The target, a WLM domain-containing protein from Mortierellaceae: MSSTSSSLDLVSNFTCLTSKDNREEAMRLLKKVATMVRPIMKAHNWKVTTLAEFLTPGLLGMNTNRGWKIQLCLRYHNDENRFLPWEDILGTMLHELAHNIRGPHDAVFYKALDDLNDEYDKIVASGYTGEGFDAVGWCTGGDFGDEWD

The starting binder, a 126-residue nanobody: QVQLVESGGGPVEAGGSLRLSCAASGRTVDDYDMAWFRQAPGKEREFLSVLRWFSGSTSIADSVKGRFTMSRDPAKITVYLQMNGLKPEDTAVYYCAANSMPNAVNLPKPSSYDDWGQGTQVTVSS

Folding the sequences together gives this model.
Amino acid sequence: MSSTSSSLDLVSNFTCLTSKDNREEAMRLLKKVATMVRPIMKAHNWKVTTLAEFLTPGLLGMNTNRGWKIQLCLRYHNDENRFLPWEDILGTMLHELAHNIRGPHDAVFYKALDDLNDEYDKIVASGYTGEGFDAVGWCTGGDFGDEWD
Amino acid sequence: QVQLVESGGGPVEAGGSLRLSCAASGRTVDDYDMAWFRQAPGKEREFLSVLRWFSGSTSIADSVKGRFTMSRDPAKITVYLQMNGLKPEDTAVYYCAANSMPNAVNLPKPSSYDDWGQGTQVTVSS
Repeated sequence: MSSTSSSLDLVSNFTCLTSKDNREEAMRLLKKVATMVRPIMKAHNWKVTTLAEFLTPGLLGMNTNRGWKIQLCLRYHNDENRFLPWEDILGTMLHELAHNIRGPHDAVFYKALDDLNDEYDKIVASGYTGEGFDAVGWCTGGDFGDEWD
Repeated sequence: QVQLVESGGGPVEAGGSLRLSCAASGRTVDDYDMAWFRQAPGKEREFLSVLRWFSGSTSIADSVKGRFTMSRDPAKITVYLQMNGLKPEDTAVYYCAANSMPNAVNLPKPSSYDDWGQGTQVTVSS
């Protein structure tokens, strides 16, 4: 059976908000997230069907059905033309991946999240840069994602 | 709004160590940033570190990087500041602060924090 290894192969679909400006950057950020957490997802046998941008007041992220859909806030709610700092976006992804381990926000959840942060820190400290990230992505269904209606 | 109570301050000899604690109570803290600041007499409040509870990430000010570390107890709503290699210039009142807006952009600025503890005195003797 043929297989092609890529930094994006653990996420089936990427979607951004088609109603917002700078959709190319939104798509690039989603793909950067997937690339940077890929070693963690691989180690845990996790896949994400859809990794999506959303913008909902009071929410930074959501994980539906243990990775069927992960939604990430990429922008400030009060200034939607500004993207959040990378560290905040990546941190939201780790938070949502921790929900694959524990649903409620209790001590078990936060320990799982702290463990994922330790895994990420080790990966970055080892020199991992997410090879292949330099590809250009488009929200409108170009090389890296599908637009939804 | 949260209530914040610092503890663990006191006198210490130069080169020594202290661990400060900040216990939070009130609404849930899963959307909070919790920070440590200090204020020496006649100086403005100085940012030391912040932990974002939502993500578990921390940032440390360059002035204390390598000597101070911030952590949390995942079983409690408590954050810690471990201070090693203390110097007389570390003498200050140390404050815990909390921000309920997880998207705040100016985390080192005191004005970004809604809730503050009473402070705990750290006095480093030479």

Residues are numbered sequentially along each chain, not by an antibody scheme. The site combines helical target residues, including Asp88, Thr92, His95, Tyr110, Asp114 and Asn117, with loop residues such as Leu60, Tyr76 and His105. The nanobody meets it with its three binding loops (CDR1, CDR2 and CDR3) and part of its framework. All structures and changes in binding described here are computed predictions, not measurements.

What does R52Y, in the binder's CDR2, do to the starting design?

Result: It is predicted to weaken binding. Arg52 forms a salt bridge with the target's Asp88, which a neutral tyrosine cannot do. The new design has no reliable modelled position on the target, so the missing charge pair is an inferred cause.

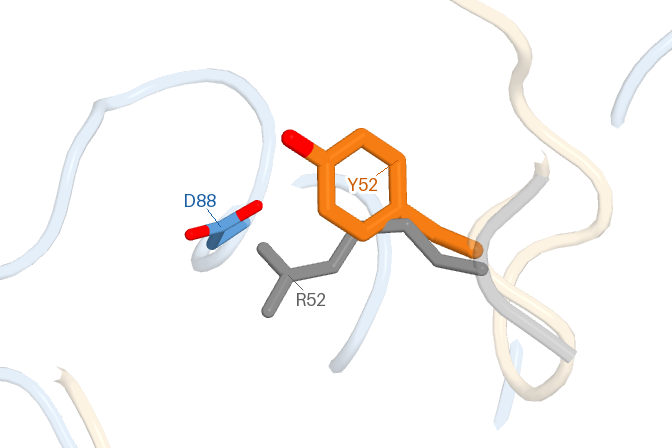
R52Y beside target Asp88, with the old side chain gray, the new one orange and the target blue. Each close-up shows one of several predicted models, with close polar atoms joined by dashes; some don't hold up in repeat predictions, and the text doesn't count them.

How does the starting design respond to D30F/R52F/S55N, spanning CDR1 and CDR2?

Result: This design is predicted to bind more weakly. Originally, binder Asp30 hydrogen-bonds to target His105, Arg52 pairs with target Asp88, and Ser55 rests against target Gly91 while its backbone bonds to Asn117. The new contacts are uncertain, and the loss cannot be assigned to one substitution, though Arg52's charge is again missing.

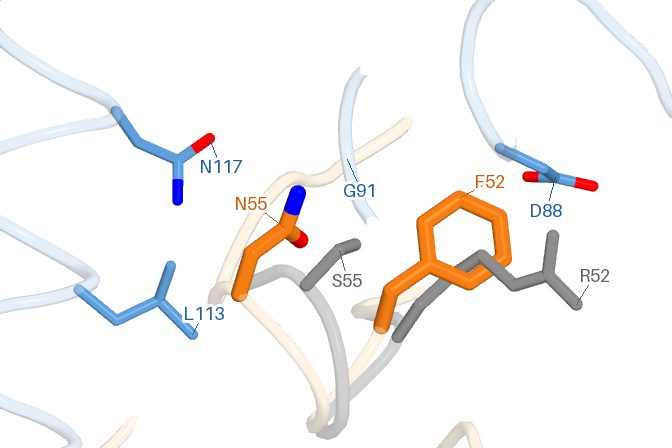
R52F and S55N with target Asp88, Gly91, Leu113 and Asn117.

What happens with F54S, in CDR2?

Result: The substitution is expected to hurt. Phe54 lies against the target's Leu60, Thr92 and His95, with a backbone hydrogen bond to His95. The new complex cannot be modelled confidently, but small, polar serine probably leaves the ring's space unfilled.

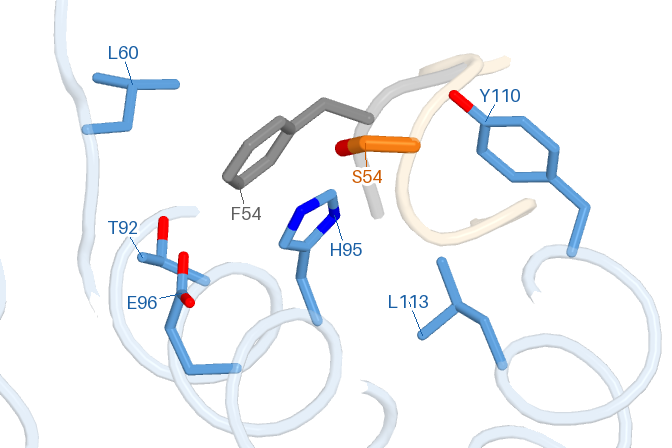
F54S among target Leu60, Thr92, His95 and their neighbors.

How does V105Y, in CDR3, fare?

Result: It brings a predicted loss. Val105 sits against Tyr76 in a target loop. A bulky, rigid ring may fit poorly there, although there is no dependable structure to confirm this.

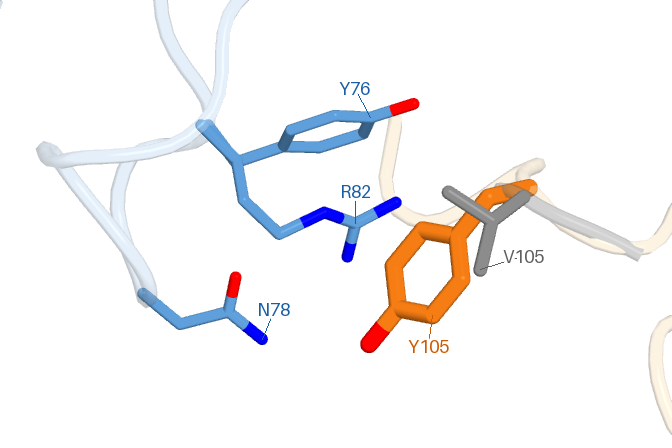
V105Y with target Tyr76, Asn78 and Arg82.

What is the effect of M101R, also in CDR3?

Result: The design is predicted to bind more tightly and becomes the running best. Neither methionine nor arginine makes a lasting contact with the target here, so the contacts do not explain the gain. Arg101 is carried forward.

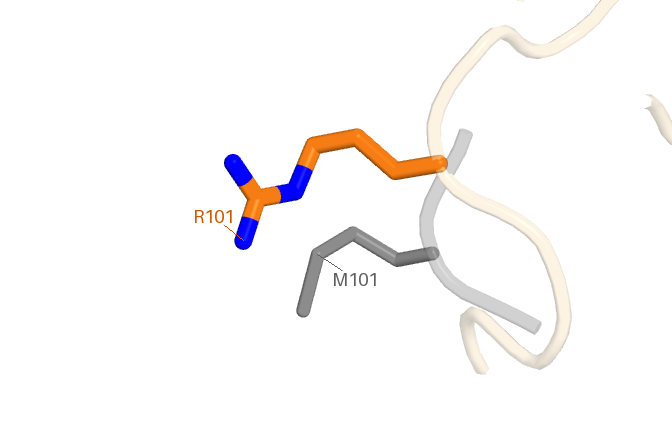
M101R, with no target residue near enough to be drawn.

With Arg101 in the binder, what does F54H do?

Result: It is predicted to weaken binding greatly. Histidine keeps a ring but is smaller and more polar than phenylalanine, and presumably a poorer partner for the target's Leu60, Thr92 and His95. No convincing bound arrangement emerges.

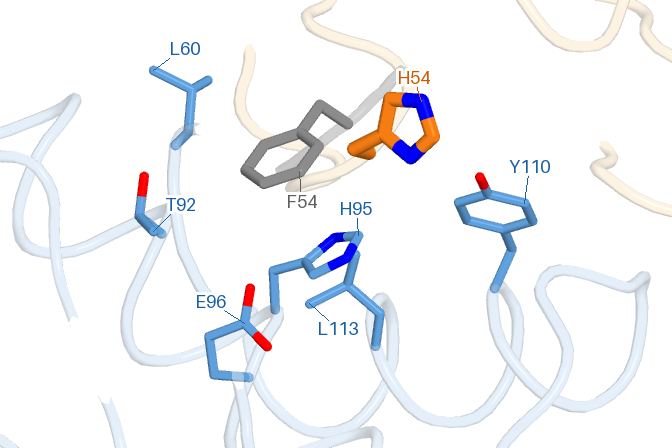
F54H with target residues including Leu60, Thr92 and His95.

What follows from S57R, in CDR2?

Result: It is predicted to strengthen binding, and joins M101R in the running best. Ser57 has no consistent partner on the target. Arg57 forms salt bridges with the target's Glu87 and Asp121, hydrogen-bonds to Asn117, and lies against Gly91 and Tyr120. Its length and positive charge appear to suit acidic groups that serine cannot reach.

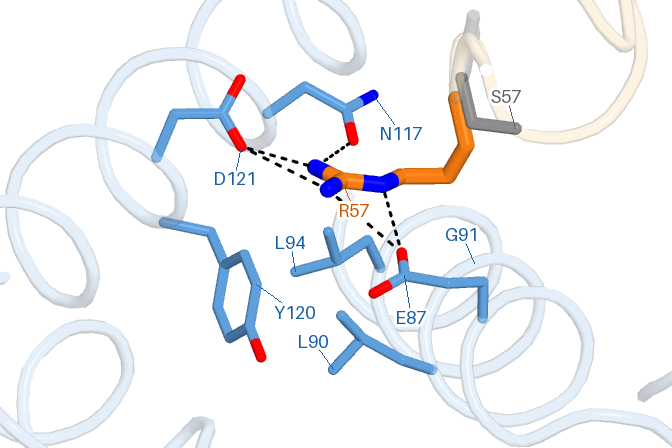
S57R with target residues including Glu87, Gly91, Asn117, Tyr120 and Asp121.

How does W53K, in CDR2, compare with the running best?

Result: This design is predicted to bind more weakly. Trp53 rests on the target's Tyr110, whereas Lys53 only grazes the target's Asp114, and the nanobody sits differently. A positive charge near an acidic residue seems not to make up for the lost aromatic packing.

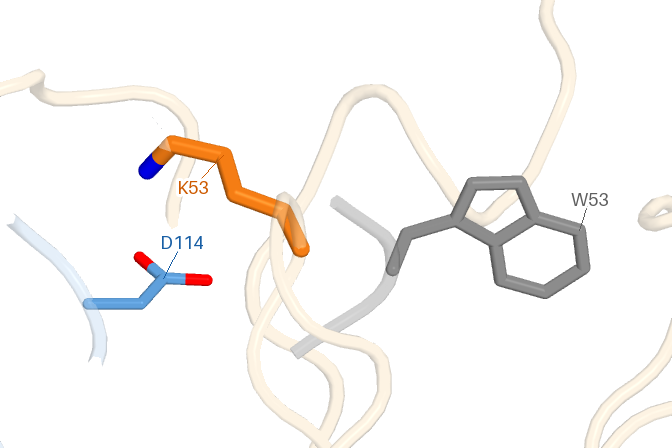
W53K near target Asp114, with the old binder overlaid on the new arrangement.

What does F54T do to the running best?

Result: The predicted loss is large. Threonine is short, branched and polar, and probably cannot span the target's Leu60, Thr92 and His95 as Phe54 does. Where this design would sit is unclear.

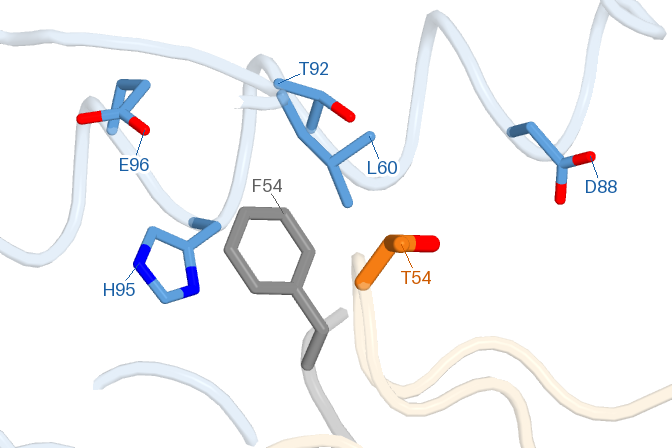
F54T with target Leu60, Asp88, Thr92, His95 and Glu96.

How does F54H fare now that the binder also carries Arg57?

Result: It is again expected to hurt badly. As before, the complex cannot be modelled reliably. The contacts added by Arg57 apparently do not compensate for removing Phe54 from the surface around the target's His95.

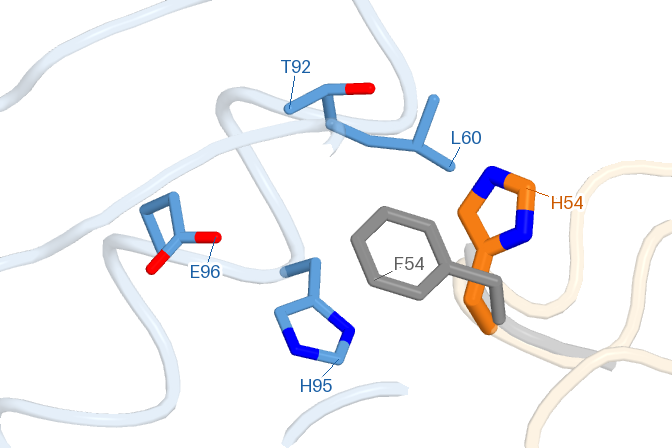
F54H with target Leu60, Thr92, His95 and Glu96.

What happens with F54M/G56P/A104L, across CDR2 and CDR3?

Result: The design is predicted to bind far more weakly. It gives up the Phe54 ring and puts rigid proline in place of Gly56, which lightly brushes the target's Leu113, Asp114 and Asn117. Binder Ala104 has no regular contact to lose. Lost packing or a distorted CDR2 could be responsible, but the new contacts are uncertain and the effects cannot be separated.

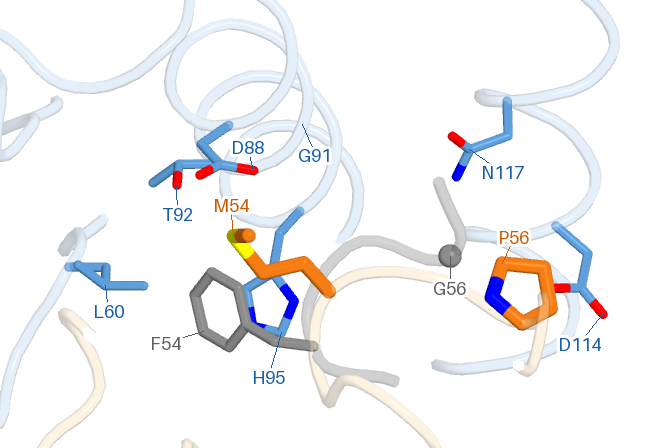
F54M and G56P with target residues including Leu60, His95, Asp114 and Asn117.

What is the effect of F54P?

Result: It brings a large predicted loss. Proline cannot reproduce the aromatic face that Phe54 presents to the target, and its constrained backbone may disturb the hydrogen bond to the target's His95. No trustworthy placement is available to check this.

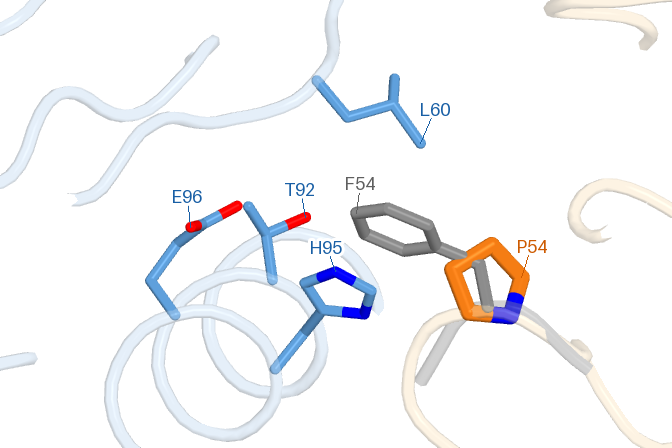
F54P with target Leu60, Thr92, His95 and Glu96.

What happens with S55W/N103L/V105M, across CDR2 and CDR3?

Result: The design is predicted to bind more tightly, and all three substitutions enter the running best. Trp55 keeps serine's contact with target Gly91 and its backbone hydrogen bond to Asn117. It also presses against the target's Leu60 and Asp88, and hydrogen-bonds to Thr92 and the backbone of Asp88.

In CDR3, Leu103 settles against the target's Leu60 and Leu84, which Asn103 only skims. Met105 loosens valine's contact, just brushing the target's Tyr76 and Arg82. Meanwhile, binder Arg57 loses its salt bridge to target Glu87 and trades its hydrogen bond with Asn117 for packing. The added contacts plausibly outweigh these losses, but no single substitution can be given the credit.

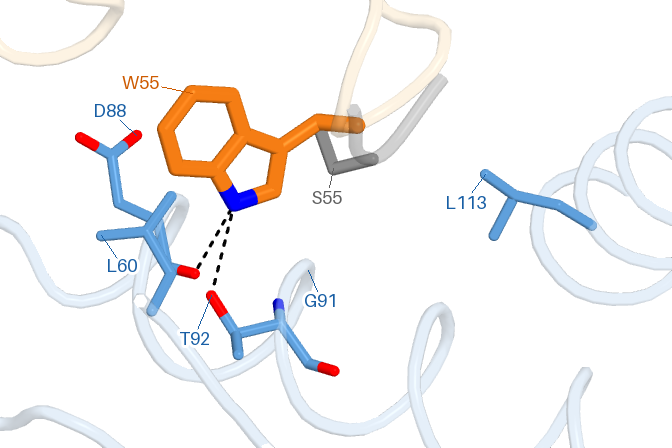
S55W with target Leu60, Asp88, Gly91, Thr92 and Leu113.

How does this running best respond to R57G?

Result: The substitution is predicted to weaken binding sharply. Arg57 lies along the target's Asn117 and pairs with Asp121, while glycine holds no stable contact. This supports the value of a long, positive side chain here, though glycine may also make the loop floppier.

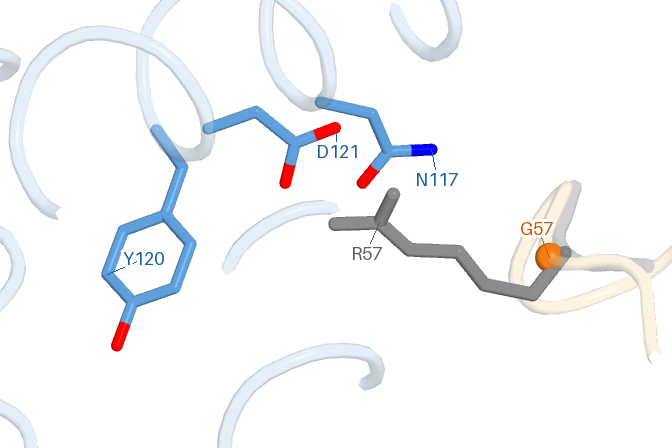
R57G with target Asn117, Tyr120 and Asp121.

What does L103V, in CDR3, do?

Result: Predicted binding is about the same, and the running best keeps Leu103. The shorter valine scarcely reaches the target's Leu60 and Leu84, where leucine fits closely. That close fit therefore seems to contribute little.

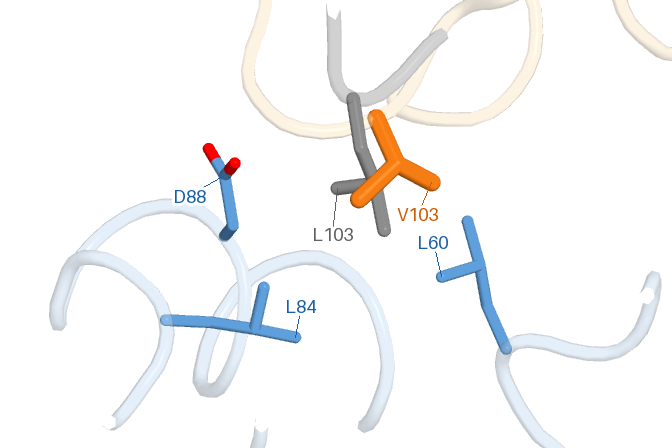
L103V with target Leu60, Leu84 and Asp88.

How does F54Q compare with the running best?

Result: The design is predicted to bind much more weakly. Gln54 keeps the backbone hydrogen bond to the target's His95 but loses the packing against Leu60, Thr92 and His95. Binder Trp55 also stops packing against target Asp88, while Arg57 regains its hydrogen bond to target Asn117. Since the backbone bond survives, the nonpolar ring is probably what matters at position 54.

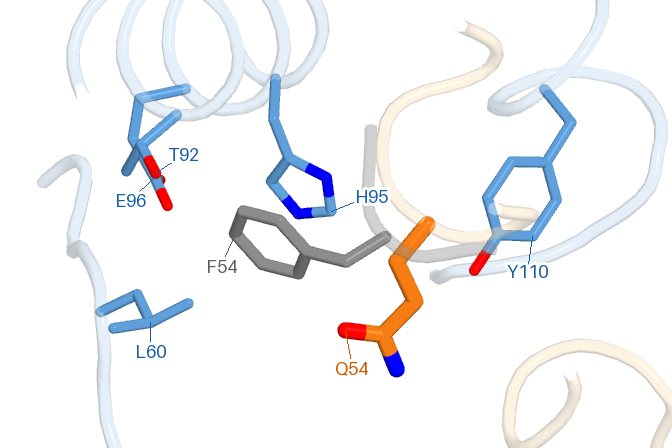
F54Q with target Leu60, Thr92, His95, Glu96 and Tyr110.

The best design overall carries S55W/S57R/M101R/N103L/V105M. It is predicted to bind far more tightly than the start, and its interface is modelled with moderate confidence.

Its sequence: QVQLVESGGGPVEAGGSLRLSCAASGRTVDDYDMAWFRQAPGKEREFLSVLRWFWGRTSIADSVKGRFTMSRDPAKITVYLQMNGLKPEDTAVYYCAANSRPLAMNLPKPSSYDDWGQGTQVTVSS

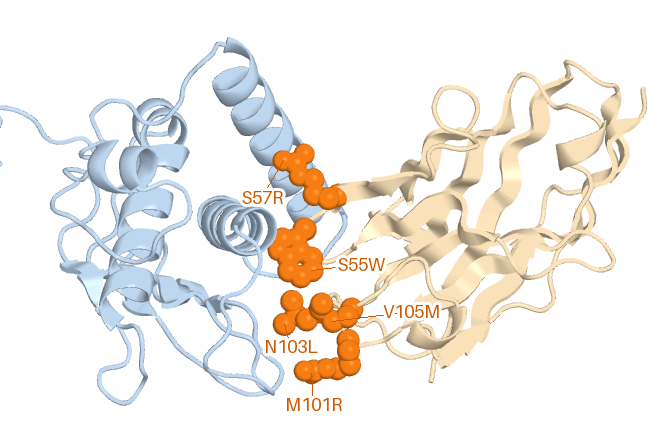
The final complex, with the target pale blue, the binder pale orange and side chains that differ from the start as orange spheres.

For this target, the predictions favor an interface centered on the binder's CDR2, with aromatic residues flanked by arginines. Phe54 is the clearest preference, covering the target's Leu60, Thr92 and His95. Binder Trp53 supplies a ring for target Tyr110, and Trp55, tested only in combination, adds packing and hydrogen bonds around target Asp88 and Thr92. Long, positive side chains at binder positions 52 and 57 reach the target's Asp88 and Asp121, respectively.

Around this core, binder Asp30 bonds to target His105 and joins framework residues Arg72 and Pro74 against target Tyr110, while Arg72 also pairs with target Asp114. In CDR3, the predictions favor arginine at 101 for no evident structural reason, and accept leucine or valine at 103. They disfavor smaller or more polar residues at 54, lysine at 53, tyrosine at 105, and removal of the positive charge at 52 or 57.